# Fitting a nanobody to the response regulator MprA

The surface this binder covers takes in the amino-terminal end of the target and nearby parts of its helices, strands and loops. The target is the response regulator MprA from Geobacteraceae, and the sequence here may represent a single domain. Every structure described is a computer model of target and binder together, and every outcome is predicted from those models rather than measured.

Target sequence: MSIVKVLLIEDNSDDEFLALRTLKKMGFFDVKVARDGREAINMLLGDESAGLPPQIDPPSFMLLDLRLPKLDGLEVLRKLRSSGRTSGVPVYVLTSSEDPHDKEVCKNLGVIAFLPKPLTVDVFQSVLQSSAG

Starting nanobody (VHH): QLQLQESGPGLVKPSETLSLTCTVSGGSVSTLGFLESWIRQPPGKGLEWIGHIDHDENTNYNPSLENRVTISVDTSKNQFSLKLSSVTAADTAVYYCARIVFLPGKEPAINYRGQGTLVTVSS

Predicted structure:
Amino acid sequence: MSIVKVLLIEDNSDDEFLALRTLKKMGFFDVKVARDGREAINMLLGDESAGLPPQIDPPSFMLLDLRLPKLDGLEVLRKLRSSGRTSGVPVYVLTSSEDPHDKEVCKNLGVIAFLPKPLTVDVFQSVLQSSAG
Amino acid sequence: QLQLQESGPGLVKPSETLSLTCTVSGGSVSTLGFLESWIRQPPGKGLEWIGHIDHDENTNYNPSLENRVTISVDTSKNQFSLKLSSVTAADTAVYYCARIVFLPGKEPAINYRGQGTLVTVSS
């Protein structure tokens, strides 16, 4: 049994601050941050062209903003689901929009839930309770 | 900030009951989505799960200990407790209270853990 490890993938510093504050209030203290899609992929899968291995072990879950520079969040999600190393990691999408197309693509890629921005304790606790066995 | 603090006697005689309390601060005991849990680490060994209690007070215990374990919650004091009866030297360990989360398709994981308290069972 291990400590929960979280990866937050978010490029906006205000949204990052608010998400980290909420995670800390809920007792999630082992949080890594990736601020663009390329950084997230390098951390989780490494950079094969540069001969670099993954920088972190797969997290216990991820919070993913779909709007990221360099490599957008849907492309990040597709890459992670295609790799055996990360294909099973629970993903929660952070969103400020209700785009039905993006939601459908995310559901097909196994996203657990959509969390509105700003992330709050009440919303995330409710989502975690829904997934508890 | 969420904190969990163990309290209780550090020395227990064989055949007696080990009794520990976890005080929760910066959050509420019986919080939805989390399991209030007891784990222990015997000297030189890995972590051993003892059991947990959910927000509806449903309990689950390690089968190897279940005949001797009671976990309970007191929401008015924001605490949860462990009683382990009929202790022997094998029960000497660092005891931690912890908050566990289940994630979809994953084994239970520790959300947060107290600093731990050593309980010695002396003959």

Residues are numbered sequentially along each chain, not by an antibody convention. Each variant makes one change to the working design, the best binder so far, and is compared with it.

## 1. Asn111Gln

Binder Asn111 lies in CDR3, the third binding loop, and its partners are unknown because the starting design has no reliable placement on the target. Does a longer amide help?

Prediction: The variant ranks lower. Its placement is also uncertain, so contacts cannot explain the result.

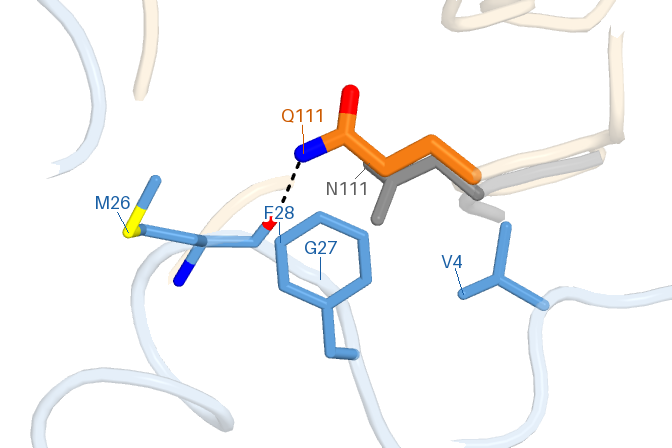
Asn111Gln with target Val4, Met26, Gly27 and Phe28; close-ups show the old side chain in gray, the new one in orange and target residues in blue. Only one of the repeated predictions is pictured each time, with dashes for its possible hydrogen bonds; some don't hold up in repeat predictions, and the text doesn't count them.

## 2. Leu103Met

Binder Leu103, also in CDR3, has no dependable contacts. What happens when flexible methionine replaces it?

Prediction: Predicted affinity decreases, and the binding geometry stays unresolved. Extra flexibility apparently offers no advantage here.

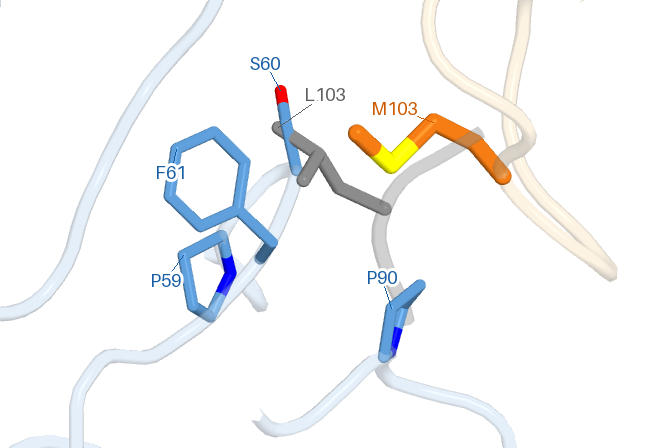
Leu103Met, with the old binder laid onto the new pose, beside target Pro59, Ser60, Phe61 and Pro90.

## 3. Asn111Pro

With the partners of binder Asn111 undefined, how does stiffening CDR3 with proline fare?

Prediction: This is expected to be a weaker binder, again without a settled position. Proline restricts the backbone and removes its amide hydrogen, either of which might disturb the loop.

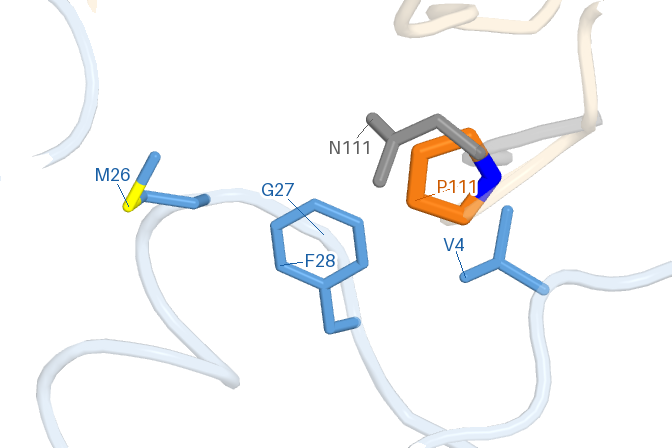
Asn111Pro with target Val4, Met26, Gly27 and Phe28.

## 4. Lys106Tyr

Binder Lys106 in CDR3 has no assignable partner. What comes of trading its positive charge for an aromatic ring?

Prediction: Tyrosine ranks lower. The model cannot place this variant reliably, which leaves the cause open.

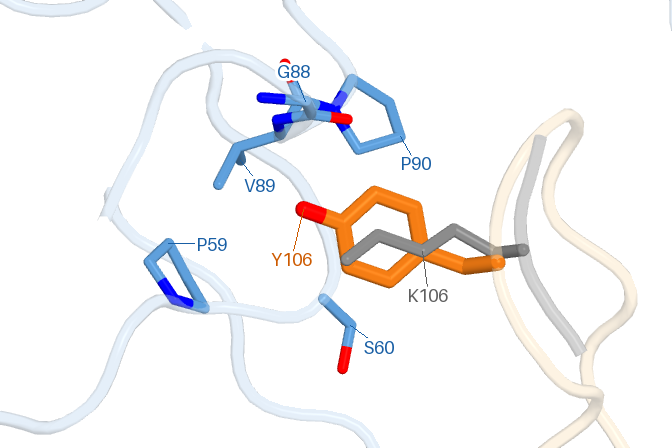
Lys106Tyr with target Pro59, Ser60, Gly88, Val89 and Pro90.

## 5. Pro104Asp

Binder Pro104 constrains CDR3, though what it touches is unclear. Would negatively charged aspartate suit the position?

Prediction: Computed affinity decreases, and no clear binding mode emerges. The loop may miss the shape that proline imposes.

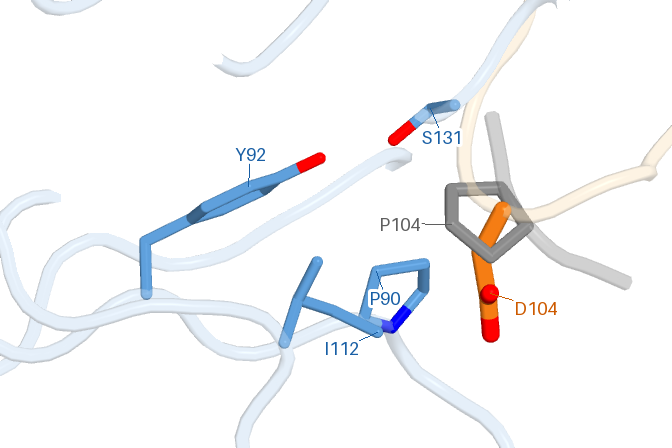
Pro104Asp with target Pro90, Tyr92, Ile112 and Ser131.

## 6. Pro108Val

Binder Pro108 is another CDR3 proline with undetermined contacts. What if valine keeps the site nonpolar while freeing its backbone?

Prediction: A weaker binder is expected. The complex remains too uncertain to show why.

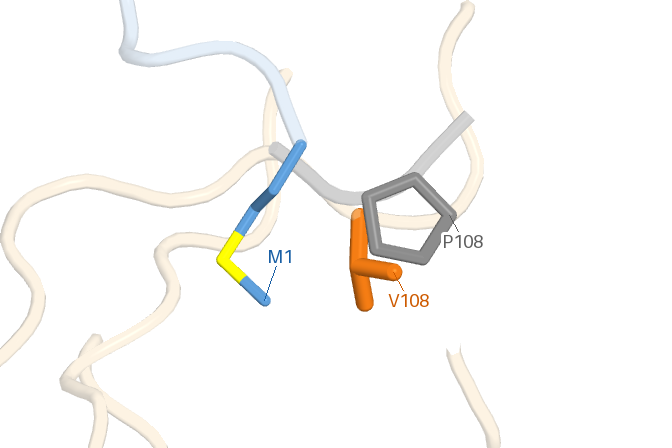
Pro108Val with target Met1.

## 7. Leu32Val

Binder Leu32 sits in CDR1, likewise without established partners. Is a shorter branched side chain preferable?

Prediction: Valine ranks lower, and there are no trustworthy contacts to interpret. The starting sequence is still the working design.

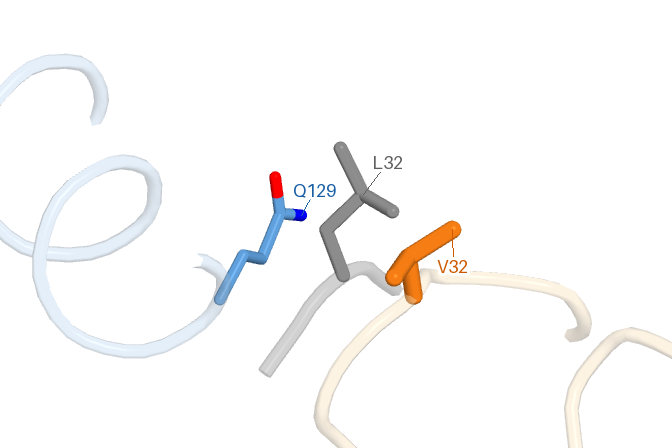
Leu32Val with target Gln129.

## 8. Leu103Phe

The contacts of binder Leu103 in CDR3 remain undefined. How does an aromatic ring compare?

Prediction: The variant ranks higher and becomes the working design. The binder now takes a well-defined position, with Phe103 against target Val4, Ser60, Phe61, Pro90, Tyr92 and Leu128. A flat, nonpolar ring probably fills this largely hydrophobic patch better than leucine or methionine.

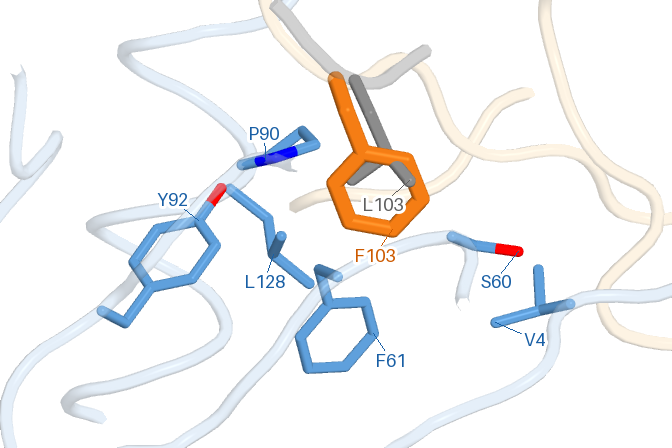
Leu103Phe with target Val4, Ser60, Phe61, Pro90, Tyr92 and Leu128.

## 9. Phe34Val

Binder Phe34 in CDR1 rests against target Met26 and Phe28. What does a smaller hydrophobic residue do here?

Prediction: Predicted affinity decreases sharply, and the binder loses its defined placement. Valine is probably too short to replace the ring against these methionine and aromatic side chains.

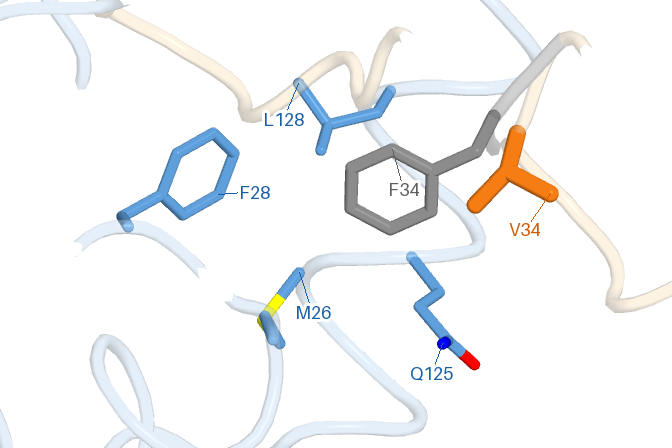
Phe34Val, laid onto the earlier design's pose, with target Met26, Phe28, Gln125 and Leu128.

## 10. Ala109Leu

Binder Ala109 in CDR3 contacts target Val4. Does that nonpolar partner favor a larger neighbor?

Prediction: Leucine ranks lower, and the arrangement of the complex becomes uncertain. There may be room here for little more than a methyl group.

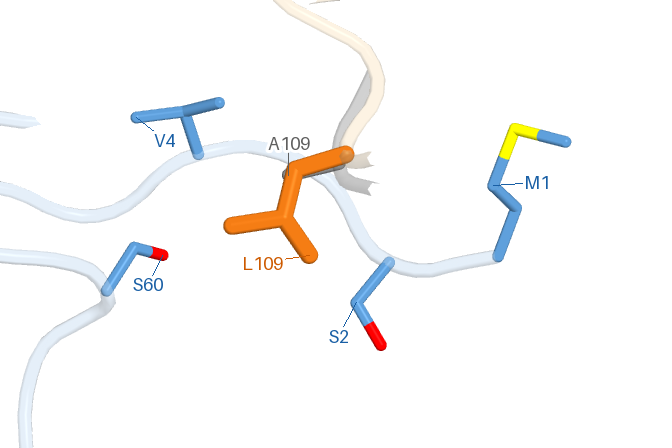
Ala109Leu with target Met1, Ser2, Val4 and Ser60.

## 11. Gly33Asp

Binder Gly33 in CDR1 grazes Gln125, Leu128 and Gln129 on a target helix. What follows from adding a carboxylate near those glutamines?

Prediction: The variant is expected to be a much weaker binder and cannot be positioned reliably. Aspartate may crowd the helix, bury a charge or disfavor a backbone shape that glycine allows.

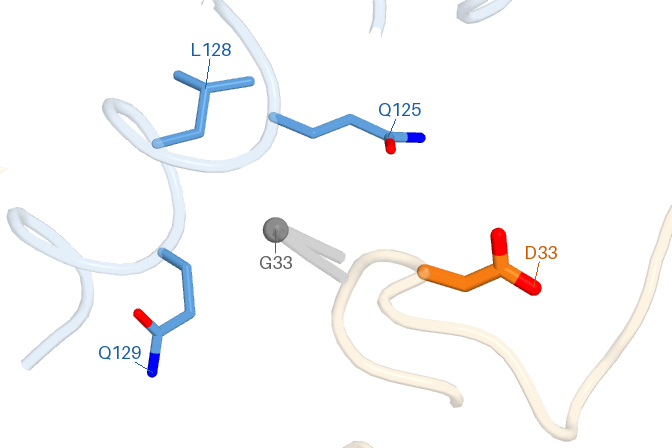
Gly33Asp, laid onto the earlier design's pose, with target Gln125, Leu128 and Gln129.

## 12. Phe34Asn

Binder Phe34 meets target Met26 and Phe28 from CDR1. How does a polar amide perform in its place?

Prediction: It ranks far lower, with no dependable binding geometry. Since nonpolar valine and polar asparagine both fare poorly, the size and shape of the ring probably matter.

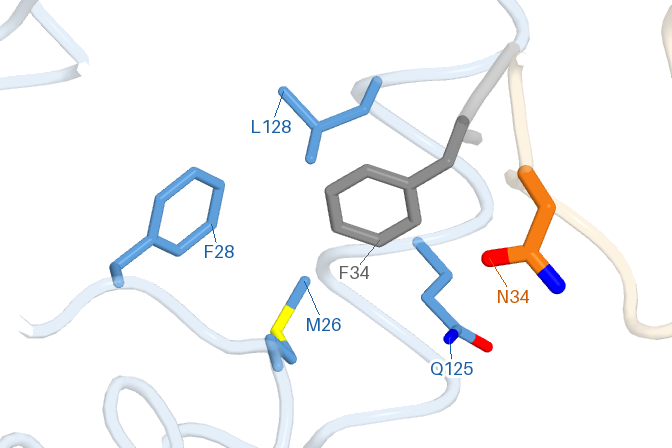
Phe34Asn, laid onto the earlier design's pose, with target Met26, Phe28, Gln125 and Leu128.

## 13. Asn111Val

In the working design, binder Asn111 touches target Gly27 and hydrogen-bonds to the backbone of Met26 and Gly27. What is the effect of nonpolar, branched valine?

Prediction: Predicted affinity increases greatly, and the working design now carries Leu103Phe + Asn111Val. Val111 keeps the Gly27 contact without the hydrogen bonds. Elsewhere, binder Gln1 meets target Phe29, binder Phe34 reaches target Leu128, and the backbone of binder Gly33 hydrogen-bonds to target Gln129.

Valine favors an extended backbone and may help seat the whole binder, outweighing the lost bonds. Glutamine and proline lack its branching, but they appear in variants without Phe103, so the comparison is imperfect.

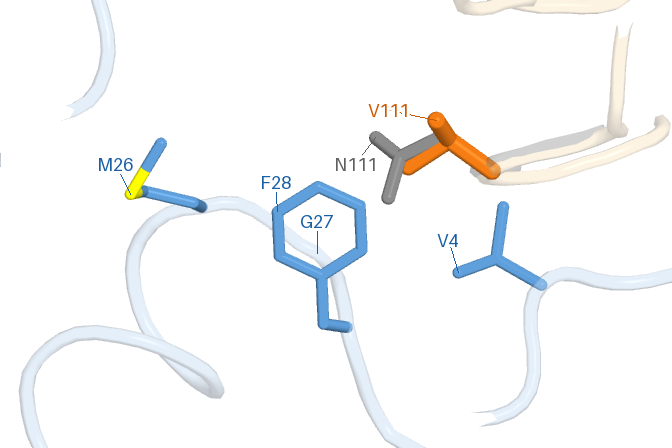
Asn111Val with target Val4, Met26, Gly27 and Phe28.

## 14. Pro104Leu

Binder Pro104 in CDR3 lies against target Ile112 and Ser131. Can leucine make more of that surface?

Prediction: The variant ranks far lower, and its position on the target is unclear. With aspartate also unfavorable, proline's compact, rigid ring seems important, perhaps for orienting neighboring binder Phe103.

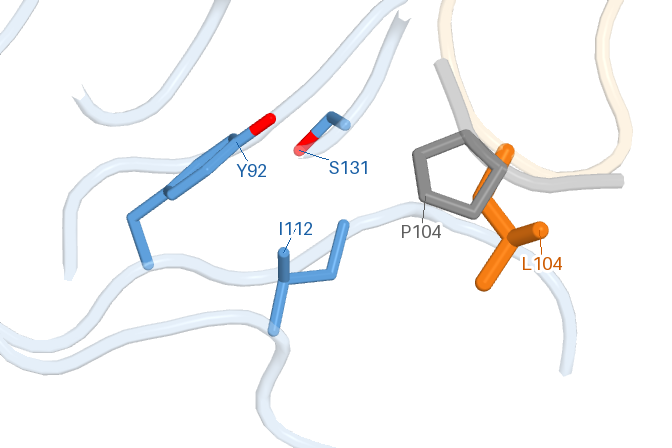
Pro104Leu with target Tyr92, Ile112 and Ser131.

## 15. Ile110Glu

Binder Ile110 in CDR3 nestles against target Met1, Ser2 and Ile3, while its backbone hydrogen-bonds to the backbone of Ser2 and Val4. How does glutamate fit this strand-like pairing?

Prediction: Modeled affinity decreases steeply, and the complex is no longer well defined. Glutamate could in principle make the same backbone bonds, so the pairing probably depends on isoleucine's nonpolar contacts and preference for extended structure.

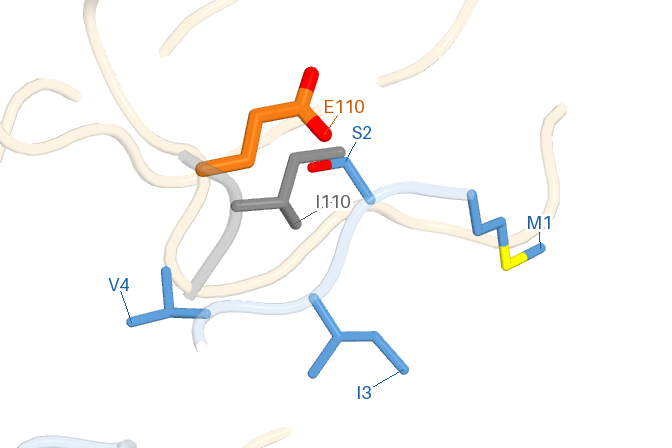
Ile110Glu with target Met1, Ser2, Ile3 and Val4.

## 16. Phe102Arg

Binder Phe102 in CDR3 only brushes target Ala132. What happens when a long, positively charged side chain replaces the ring?

Prediction: A stronger binder is expected, and the change joins the working design. Arg102 makes similarly slight contact with Ala132, while binder His55 in CDR2 gains a hydrogen bond to target Gln129. Arginine's own contacts do not explain the gain. It may suit a watery environment better or shift the loops indirectly.

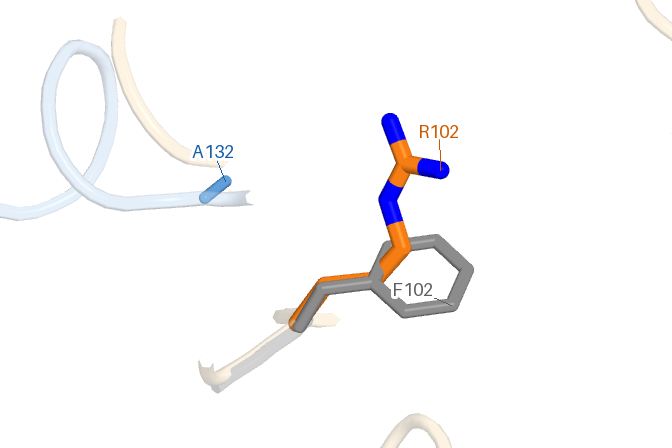
Phe102Arg with target Ala132.

## 17. Phe103Tyr

Binder Phe103 now sits against target Phe61, Pro90 and Tyr92. What difference does a hydroxyl on its ring make?

Prediction: Tyrosine ranks far lower. It keeps target Phe61 and Pro90 but loses Tyr92. Binder Val111 picks up target Phe28, yet binder Gly33 and His55 lose their hydrogen bonds to target Gln129, and binder Pro104 leaves target Ile112. Accommodating the hydroxyl in a nonpolar patch may displace the binder.

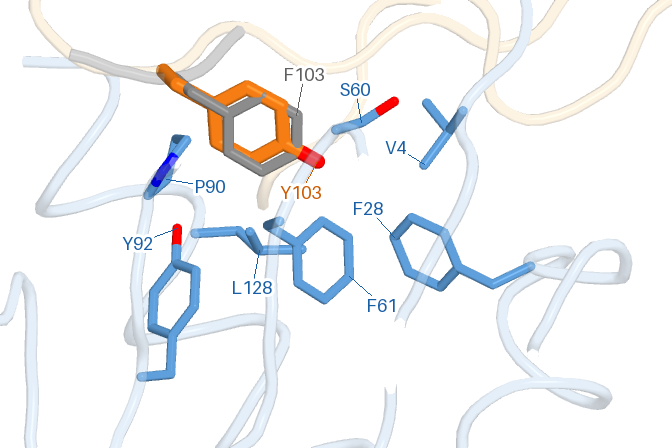
Phe103Tyr with target Val4, Phe28, Ser60, Phe61, Pro90, Tyr92 and Leu128.

## 18. Phe103Trp

Target Phe61, Pro90 and Tyr92 border binder Phe103. How do they receive tryptophan's double ring?

Prediction: Predicted affinity decreases, so phenylalanine stays. Trp103 contacts target Ser60, Phe61 and Pro90 and hydrogen-bonds to Tyr92, and binder Val111 reaches target Phe28. However, binder His55 loses its bond to target Gln129, while binder Val101 and Pro104 part from target Leu128 and Ile112, respectively. The larger ring seems to gain local contacts at the expense of the wider fit.

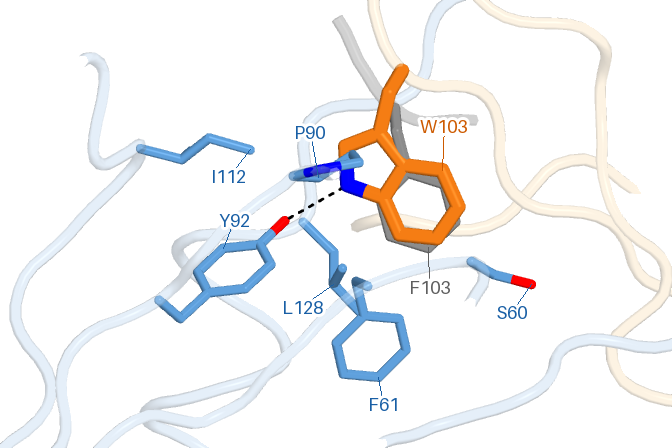
Phe103Trp with target Ser60, Phe61, Pro90, Tyr92, Ile112 and Leu128.

## The resulting design and what the target favors

The highest-ranked design is variant 16, carrying Phe102Arg + Leu103Phe + Asn111Val. It ranks far higher than the start, and its interface is modeled with confidence.

Final nanobody: QLQLQESGPGLVKPSETLSLTCTVSGGSVSTLGFLESWIRQPPGKGLEWIGHIDHDENTNYNPSLENRVTISVDTSKNQFSLKLSSVTAADTAVYYCARIVRFPGKEPAIVYRGQGTLVTVSS

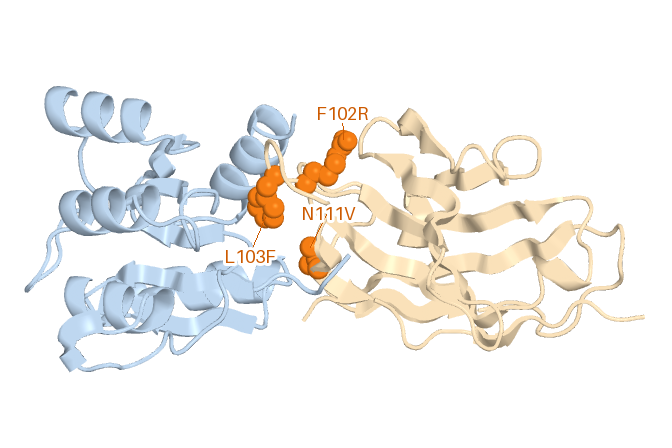
The whole final complex, with the target in pale blue, the binder in pale orange and the side chains that differ from the start as orange spheres.

The predictions favor an interface led by CDR3. At binder position 103, phenylalanine suits target Phe61, Pro90 and Tyr92 better than leucine, methionine, tyrosine or tryptophan, and proline is preferred at 104, against target Ile112. Along the target's amino terminus, they favor a small residue at 109 and hydrophobic isoleucine at 110, with its backbone paired to the target's. Compact valine is preferred at 111, beside target Gly27, and arginine outranks phenylalanine at the peripheral position 102.

In CDR1, the models favor an aromatic ring at 34 for target Met26, Phe28 and Leu128, with Leu32 and Gly33 lying against the target helix that bears Gln129. Binder Trp49 in the framework and Pro108 also touch target Met1, while binder His55, Val101 and Lys106 meet target Gln129, Leu128 and Pro90, respectively. No variant tests positions 49, 55 or 101 directly.

The predictions weigh most heavily against shrinking binder Phe34, placing acidic side chains at 33 or 110, exchanging Pro104 for leucine and adding a hydroxyl to Phe103. Overall, they favor closely fitted nonpolar side chains and backbone hydrogen bonds over added bulk.